# Substitutions in a minibinder against a Halanaerobium saccharolyticum phosphohydrolase domain

The target was a phosphohydrolase domain-containing protein from Halanaerobium saccharolyticum, or possibly one domain of it.

Target sequence: MQFPVILVYNKYMEGQVVRLSDSLAYLYHDIQDGIMNDFVTKDEIVSIWKEVSHIENENWFHILIDDVIKFSNGNNIVDFSPELKKAYKALKQIHKDKILGNPKVKEMDDKGAELVGRMFDLLKKYPELLPDTKSNQKKLDENCLERVIVDYIQWLGDQIFEKVLNNYIKRVK

Starting 74-residue minibinder: MSSYARRVLLKKIDELAEAKDMDPDSKLRMIAVLQRIVERLFADADDPESIRDRDELLEKLQELRERVEAEKRQ

Predicted structure:
């Protein structure tokens, strides 16, 4: 019985599904965010897409998904074709070059780190602000306060973090 | 969420449902890919329209998965 070979194959396919899905979703979000924040234009994205993919159709998200479906079926894998993987990587590089390297984004990241520090300090001084959930109670029993605070901040994510921080600031004034 | 992403994903789900030349295991893998893309794109959905779009996409993917699994047992 080749059980270890079967187990390794199953983990490989599951890993490919996760990696590929995240790659497509994050690329879409990152590019849309870059356009929304005026770090790049749609025309710049489309220009690079056409240059690298050699495809005149501007709907790169739709085409990349089609490529994964077609290539994966024909090759019993979960991946982009080699040709369109290059286009994926070129679009991903735009995010790195034009969005993450932008001084305005750097300033926003530095401000975000400052706000995280304020939230951490606030929760350390007023631990009662932490939600009184079964999960947090168990973590407090097993871990130090600082670890529970870090886990909570990570759980909040970017979308609700500032709203929660502003609420806490108001409550302790 | 963008209506464009929703339309693209709905179209891909329908295309998988109609794909006669695709073996069941390959279909199940692509269904899993699309399901995770939906989950990631709508991870922070808290408005009614985005929640409805997510739930609609996930329901269609679950129905397709169940159909493919039933066909595989035939």
């Amino acid at each position: 019985m080749q059980f270890p070979v079967i187990l390794v194959y199953n983990k490989y396919m599951e890993g490919q599904v996760v990696r590929l899905s995240d790659s497509l979703a994050y690329l879409y979000h990152d590019i849309q965010d870059g356009i929304m924040n005026d770090f790049v234009t749609k025309d710049e994205i489309v220009s690079i897409w056409k240059e690298v993919s050699h495809i005149e159709n501007e709907n790169w998200f739709h085409i990349l998904i089609d490529d994964v479906i077609k290539f994966s079926n024909g090759n019993n894998i979960v991946d982009f074709s080699p040709e369109l993987k290059k286009a994926y990587k070129a679009l991903k590089q735009i995010h790195k070059d034009k969005i993450l390297g932008n001084p305005k984004v750097k300033e926003m990241d530095d401000k975000g780190a400052e706000l995280v520090g304020r939230m951490f300090d606030l929760l350390k001084k007023y631990p009662e602000l932490l939600p009184d959930t079964k999960s947090n109670q168990k973590k407090l029993d097993e871990n130090c306060l600082e670890r529970v605070i870090v886990d909570y901040i990570q759980w909040l994510g970017d979308q609700i973090f500032e709203k929660v921080l502003n609420n806490y600031i108001k409550r302790v004034k | 969420m963008s209506s464009y992403a929703r339309r693209v994903l709905l179209k891909k789900i329908d295309e998988l449902a109609e794909a006669k030349d695709m073996d069941p295991d390959s279909k199940l893998r692509m269904i899993a890919v699309l399901q995770r893309i939906v989950e990631r794109l709508f991870a922070d959905a808290d408005d009614p329209e985005s929640i409805r779009d997510r739930d609609e996409l996930l329901e269609k993917l679950q129905e397709l998965r169940e159909r493919v699994e039933a066909e595989k047992r035939q």

All structures and binding changes described here were predicted by computation, and none was observed experimentally.

## 1. Positions 5 and 30

Leucine in place of binder Ala5, together with serine in place of Met30, was predicted to impair binding severely relative to the starting design, which remained the baseline. Met30, in the binder's second helix, had rested against target Val68, Ile69, Ser72 and Val78, whereas serine only grazed Ile69. Leu5, in the first helix, kept the contact with target Tyr28 and added Phe61, but binder Tyr4 and Val8 lost Phe61. Exposing a largely hydrophobic patch at position 30 was a plausible cause, although the leucine may also have displaced its neighbors.

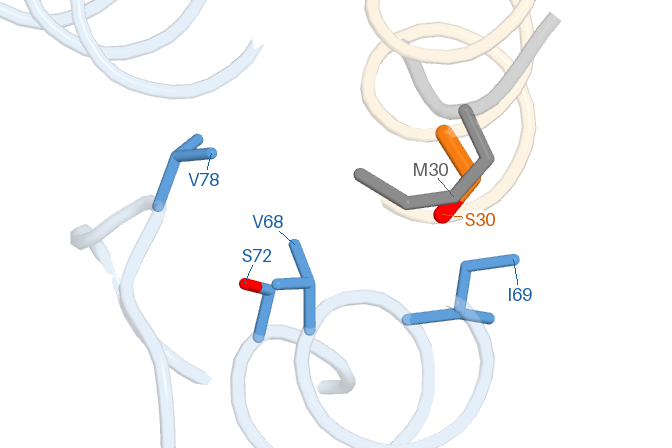
Serine in place of Met30 near target Val68, Ile69, Ser72 and Val78, with the old side chain in gray, the new one in orange and target residues in blue. Each close-up shows one of several predicted models, with close polar atoms joined by dashes; some don't hold up in repeat predictions, and the text doesn't count them.

## 2. Positions 23, 29 and 41

With serine in place of Asp23, alanine in place of Arg29 and proline in place of Leu41, predicted affinity was far lower, and the baseline stood. The candidate could not be placed reliably on the target. Leu41 had lain against target Ala25, Tyr28 and Phe61, Arg29 had met Met13, Val78 and Asn76, and the loop residue Asp23 had only brushed Asn73. Proline lacks a backbone amide hydrogen and may have distorted the second helix while removing leucine's hydrophobic contacts, but its effect was not isolated.

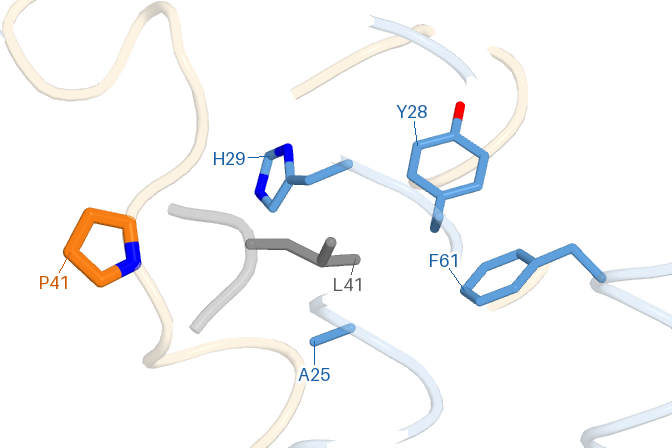
Proline in place of Leu41, overlaid on the earlier design's pose, with target Ala25, Tyr28, His29 and Phe61.

## 3. Positions 30 and 37

Tyrosine in place of Met30 and serine in place of Ile37 were predicted to destabilize the complex greatly and were not retained. No dependable binding arrangement emerged. A rigid aromatic ring may have fitted poorly where flexible methionine had lain, and a small polar serine was unlikely to replace the contacts of Ile37 with target Ser21 and Leu24.

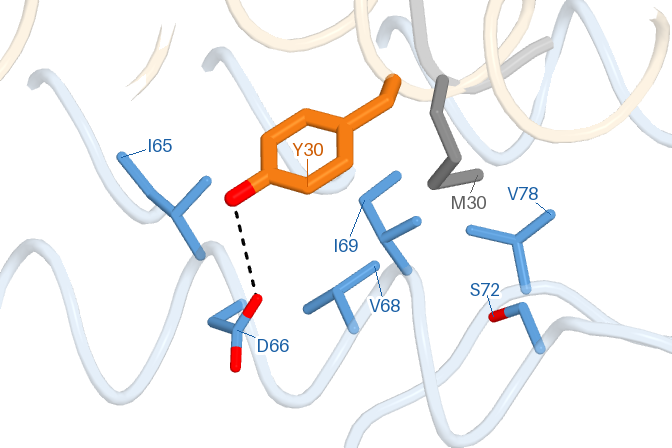
Tyrosine in place of Met30, with target Ile65, Asp66, Val68, Ile69, Ser72 and Val78.

## 4. Positions 2 and 16

Predicted binding was much weaker with threonine in place of Ser2 and alanine in place of Leu16, so the baseline was unchanged. The candidate's position on the target was uncertain. Ser2, in the N-terminal loop, had formed a hydrogen bond to target Tyr28, and Leu16, in the first helix, had made only marginal contact with Ile69. Because threonine keeps a hydroxyl group, these contacts hardly explained so large a loss. Leu16 may instead have supported the binder's own fold.

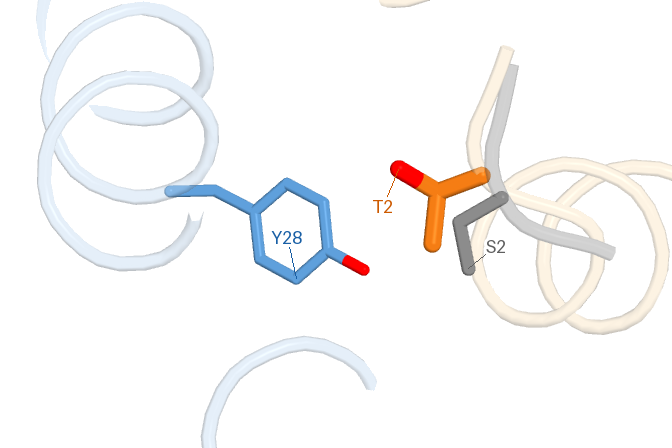
Threonine in place of Ser2, beside target Tyr28.

## 5. Positions 26 and 41

Aspartate in place of Ser26, combined with methionine in place of Leu41, was expected to reduce affinity sharply, and neither was kept. Asp26, in the second helix, contacted target Asn73 more fully than serine had and formed a hydrogen bond to the Gly74 backbone. Met41 preserved leucine's contacts and added His29, including a backbone hydrogen bond, while binder Tyr4 lost target Phe61. The contacts did not account for the outcome. Possible costs included partly burying a carboxylate and ordering a more flexible side chain.

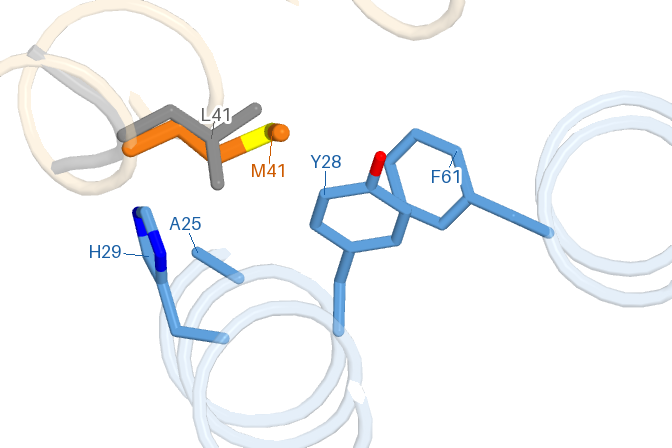
Methionine in place of Leu41, with target Ala25, Tyr28, His29 and Phe61.

## 6. Positions 36 and 40

Placing lysine at both Arg36 and Arg40 was predicted to impair binding, and the arginines stayed. Both had formed salt bridges from the second helix to target Asp22. Lys40 kept its bridge, but Lys36 lost both Asp22 and Val18 and touched only Ser21. Binder Val33 also lost its backbone hydrogen bond to target Ser21, and Tyr4 lost Phe61, despite new contacts elsewhere with target Ile69 and Asn73. Since charge was conserved, the result suggested that arginine's reach and broad guanidinium group mattered, particularly at position 36.

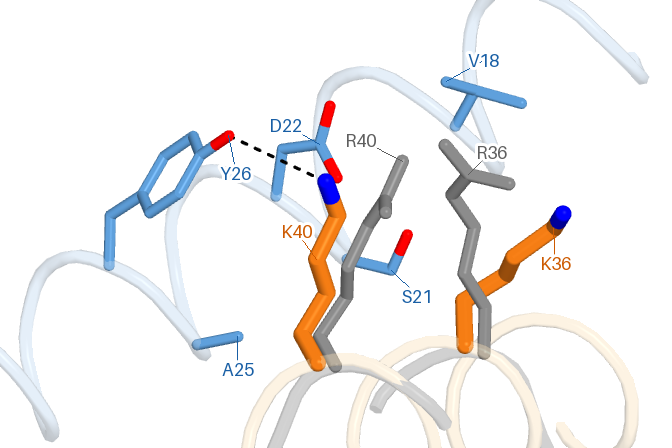
Lysine in place of Arg36 and Arg40, with target Val18, Ser21, Asp22, Ala25 and Tyr26.

## 7. Positions 1 and 4

The candidate with phenylalanine in place of Met1 and alanine in place of Tyr4 had lower predicted affinity and did not replace the baseline. Tyr4 had lain against the target's aromatic Tyr28 and Phe61, whereas alanine scarcely reached Tyr28. Phe1 exchanged methionine's contact with Tyr28 for a backbone hydrogen bond to it and a contact with target Gln32. These gains at the chain end probably did not compensate for removing a ring from the first helix.

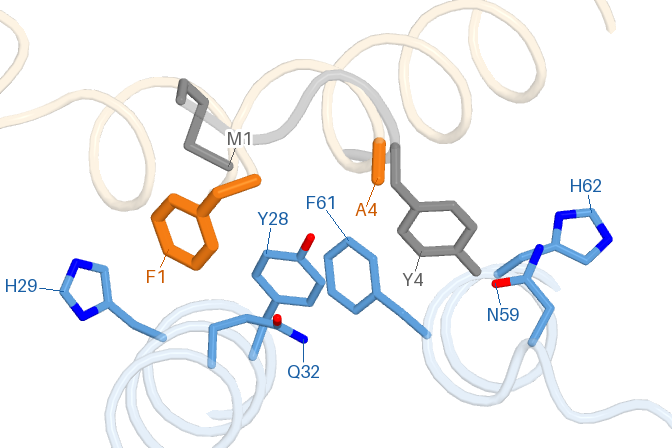
Phenylalanine in place of Met1 and alanine in place of Tyr4, with target Tyr28, His29, Gln32, Asn59, Phe61 and His62.

## 8. Positions 30 and 32

Threonine in place of Met30 and isoleucine in place of Ala32 gave far weaker predicted binding and were discarded. The modelled complex was too uncertain to assign contacts. Threonine was probably too short and polar for the patch around target Ile69, and isoleucine added bulk where alanine had just skimmed target Val17 and Ser21. Both are also β-branched, which tends to disfavor a helix.

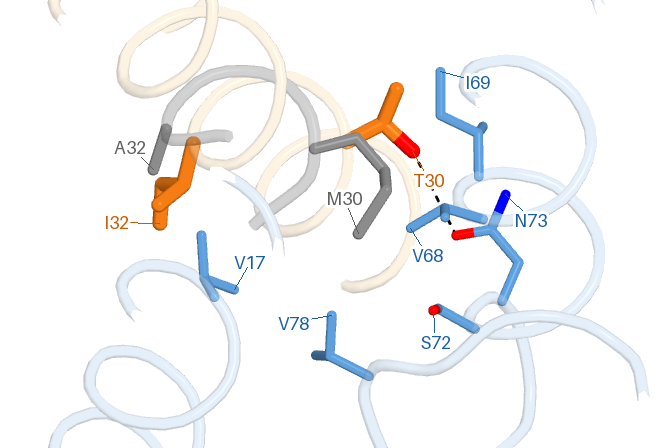
Threonine in place of Met30 and isoleucine in place of Ala32, with target Val17, Val68, Ile69, Ser72, Asn73 and Val78.

## 9. Positions 29 and 43

Valine in place of Arg29, with glutamate in place of Ala43, was predicted to improve binding, and this candidate became the baseline. Val29 gave up arginine's contact with target Val78 and its hydrogen bond to Asn76, but kept Met13 and gained Tyr9. Binder Met30 also lost Val78. Glu43, in a loop, made a faint contact with target Tyr26 where alanine had made no consistent one. A compact nonpolar residue may have suited Tyr9 and Met13 better than a long charged one, though the two substitutions were not separated.

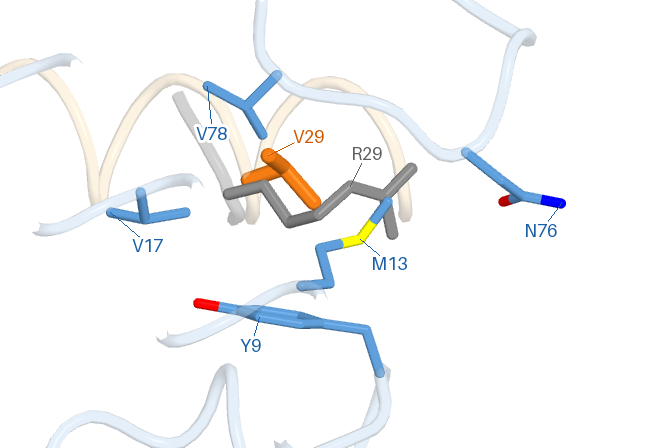
Valine in place of Arg29, with target Tyr9, Met13, Val17, Asn76 and Val78.

## 10. Positions 12 and 65

Arginine in place of Lys12 and asparagine in place of Arg65 were expected to reduce affinity relative to the new baseline, which was kept. In the first helix, Arg12 preserved lysine's hydrogen bond to target His62, contact with Ile65 and salt bridge with Asp66. However, it no longer nestled against His62, and binder Val8 lost target Phe61. Asn65, in the binder's third helix, gained a contact with target Ile6. The bulkier head of Arg12 may have loosened the fit of the first helix.

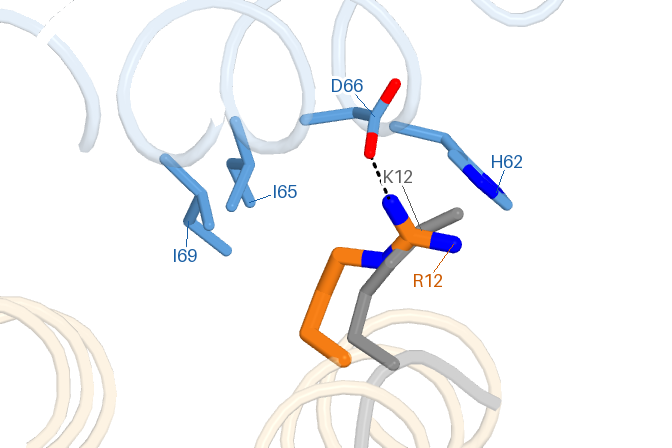
Arginine in place of Lys12, with target His62, Ile65, Asp66 and Ile69.

## 11. Positions 16 and 28

Tyrosine in place of Leu16 and serine in place of binder Leu28 were predicted to destabilize the complex markedly, leaving the baseline as it was. No trustworthy pose was obtained. Neither leucine had consistently contacted the target in this baseline, so lost contacts offered no explanation. As in candidate 4, packing between the binder's own helices may have been disturbed.

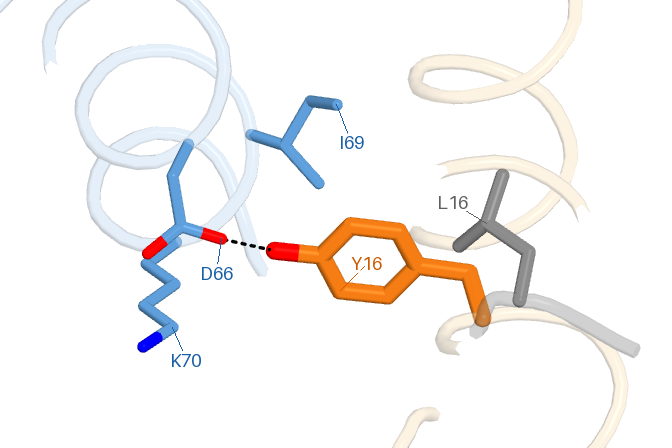
Tyrosine in place of Leu16, near target Asp66, Ile69 and Lys70.

## 12. Positions 15, 25 and 37

Asparagine in place of Glu15, glutamate in place of Asp25 and tyrosine in place of Ile37 left predicted affinity far lower, and none was carried forward. The binder's placement was again unresolved. Asn15 removed a negative charge near target Asp66, which in principle should have eased repulsion, and Asp25 had lacked a stable target contact. Tyrosine may have been too large for the space beside target Ser21 and Leu24.

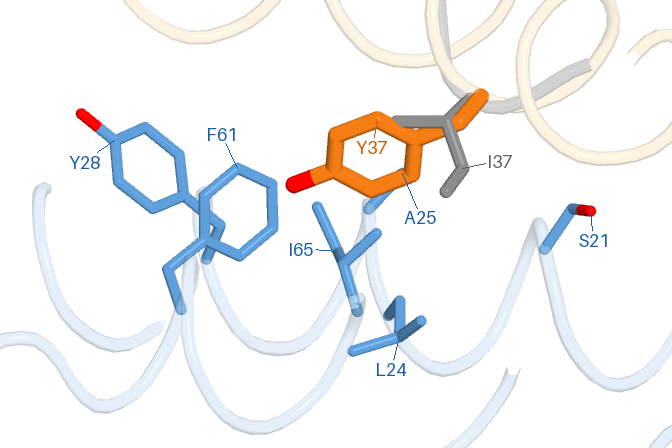
Tyrosine in place of Ile37, superimposed on the earlier design's pose, with target Ser21, Leu24, Ala25, Tyr28, Phe61 and Ile65.

## 13. Positions 5 and 37

Proline in place of Ala5 and leucine in place of Ile37 were expected to enhance affinity, and both entered the baseline. Where isoleucine had met target Ser21 and Leu24, leucine reached Leu24, Ala25, Phe61 and Ile65. Branching farther from the backbone apparently let it fill this hydrophobic site without tyrosine's bulk. Pro5 kept alanine's contact with target Tyr28 and sat near the start of its helix, where proline is often tolerated. Binder Tyr4 lost a hydrogen bond to target Asn59. Credit could not be assigned to either substitution alone.

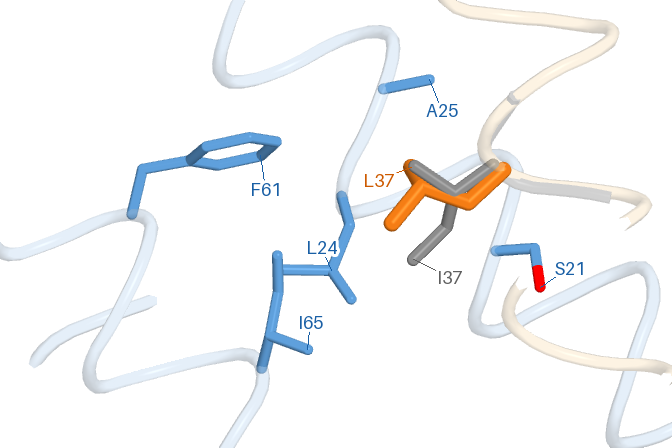
Leucine in place of Ile37, with target Ser21, Leu24, Ala25, Phe61 and Ile65.

## 14. Positions 1, 2 and 23

With serine in place of Met1, leucine in place of Ser2 and serine in place of Asp23, predicted binding was stronger, and the baseline advanced. The first two residues had held no steady target contact in the preceding baseline. Ser1 now brushed target Tyr28, and Leu2 brushed Tyr28 and His29, while Ser23 lost aspartate's faint contact with Asn73. Elsewhere, binder Met22 gained target Ile69 and Val29 engaged Tyr9, but Tyr4 lost Tyr28. These small shifts did not clearly explain the gain. Ser23 had also appeared in candidate 2, suggesting that the loss there arose from the other substitutions.

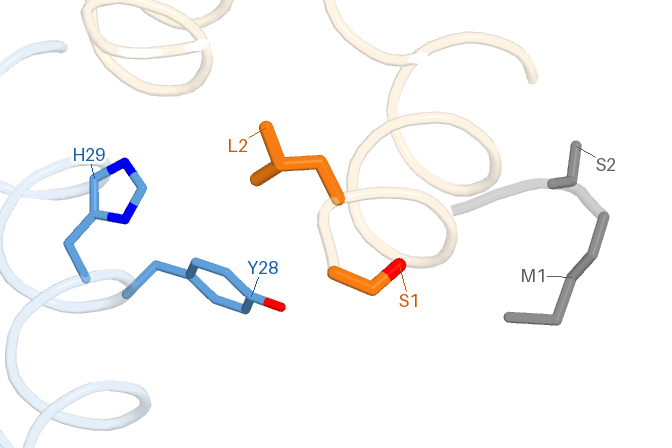
Serine in place of Met1 and leucine in place of Ser2, with the old binder overlaid on the new pose beside target Tyr28 and His29.

## 15. Positions 5, 25 and 46

Alanine in place of both Pro5 and Asp25, with serine in place of Asp46, was predicted to impair binding, and the baseline was retained. Ala5 contacted target Tyr28 as proline had, Ala25 gained target Leu7, and loop position 46 still had no consistent partner. Binder Tyr4 regained target Tyr28, but Val29 lost Tyr9. The result was compatible with a benefit from proline, although removing the aspartates could equally have been responsible.

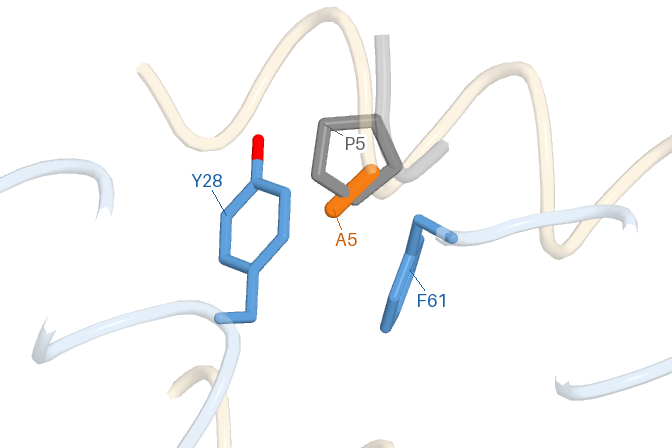
Alanine in place of Pro5, with target Tyr28 and Phe61.

## Final design and target preferences

Candidate 14 was the best design, with far higher predicted affinity than the start and a confidently modelled interface. It carried Ser1, Leu2, Pro5, Ser23, Val29, Leu37 and Glu43.

Final sequence: SLSYPRRVLLKKIDELAEAKDMSPDSKLVMIAVLQRLVERLFEDADDPESIRDRDELLEKLQELRERVEAEKRQ

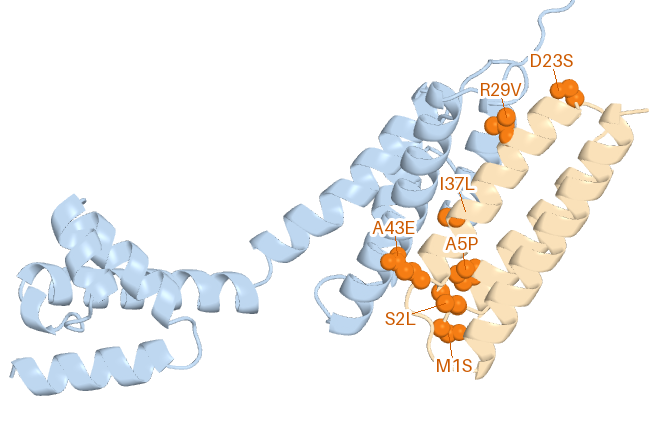
The whole final complex, with the target in pale blue, the binder in pale orange and side chains that differ from the start as orange spheres.

Because substitutions were always combined, the preferences at single positions remained inferences. The predictions favored a row of aliphatic side chains along the binder's second helix. Val29 met target Tyr9 and Met13, Met30 met Ile69 and Ser72, and Val33 met Val17. Leu37 lay against target Leu24, Ala25 and Ile65, and Leu41 against Ala25, Tyr28 and Phe61. Beside this row, arginines were favored at positions 36 and 40 near target Asp22, with Arg36 supplying the salt bridge in the final model.

On the first helix, the predictions favored aromatic Tyr4 and compact Val8 against target Phe61, Pro5 against Tyr28, and Lys12 between His62 and Asp66. They disfavored candidates with small polar residues or tyrosine at positions 30 and 37, proline or methionine at 41, or alanine at 4. Candidates that exchanged lysine and arginine at the salt bridges also fared worse, as did those that replaced binder Leu16 or Leu28, even though these leucines made little or no contact with the target.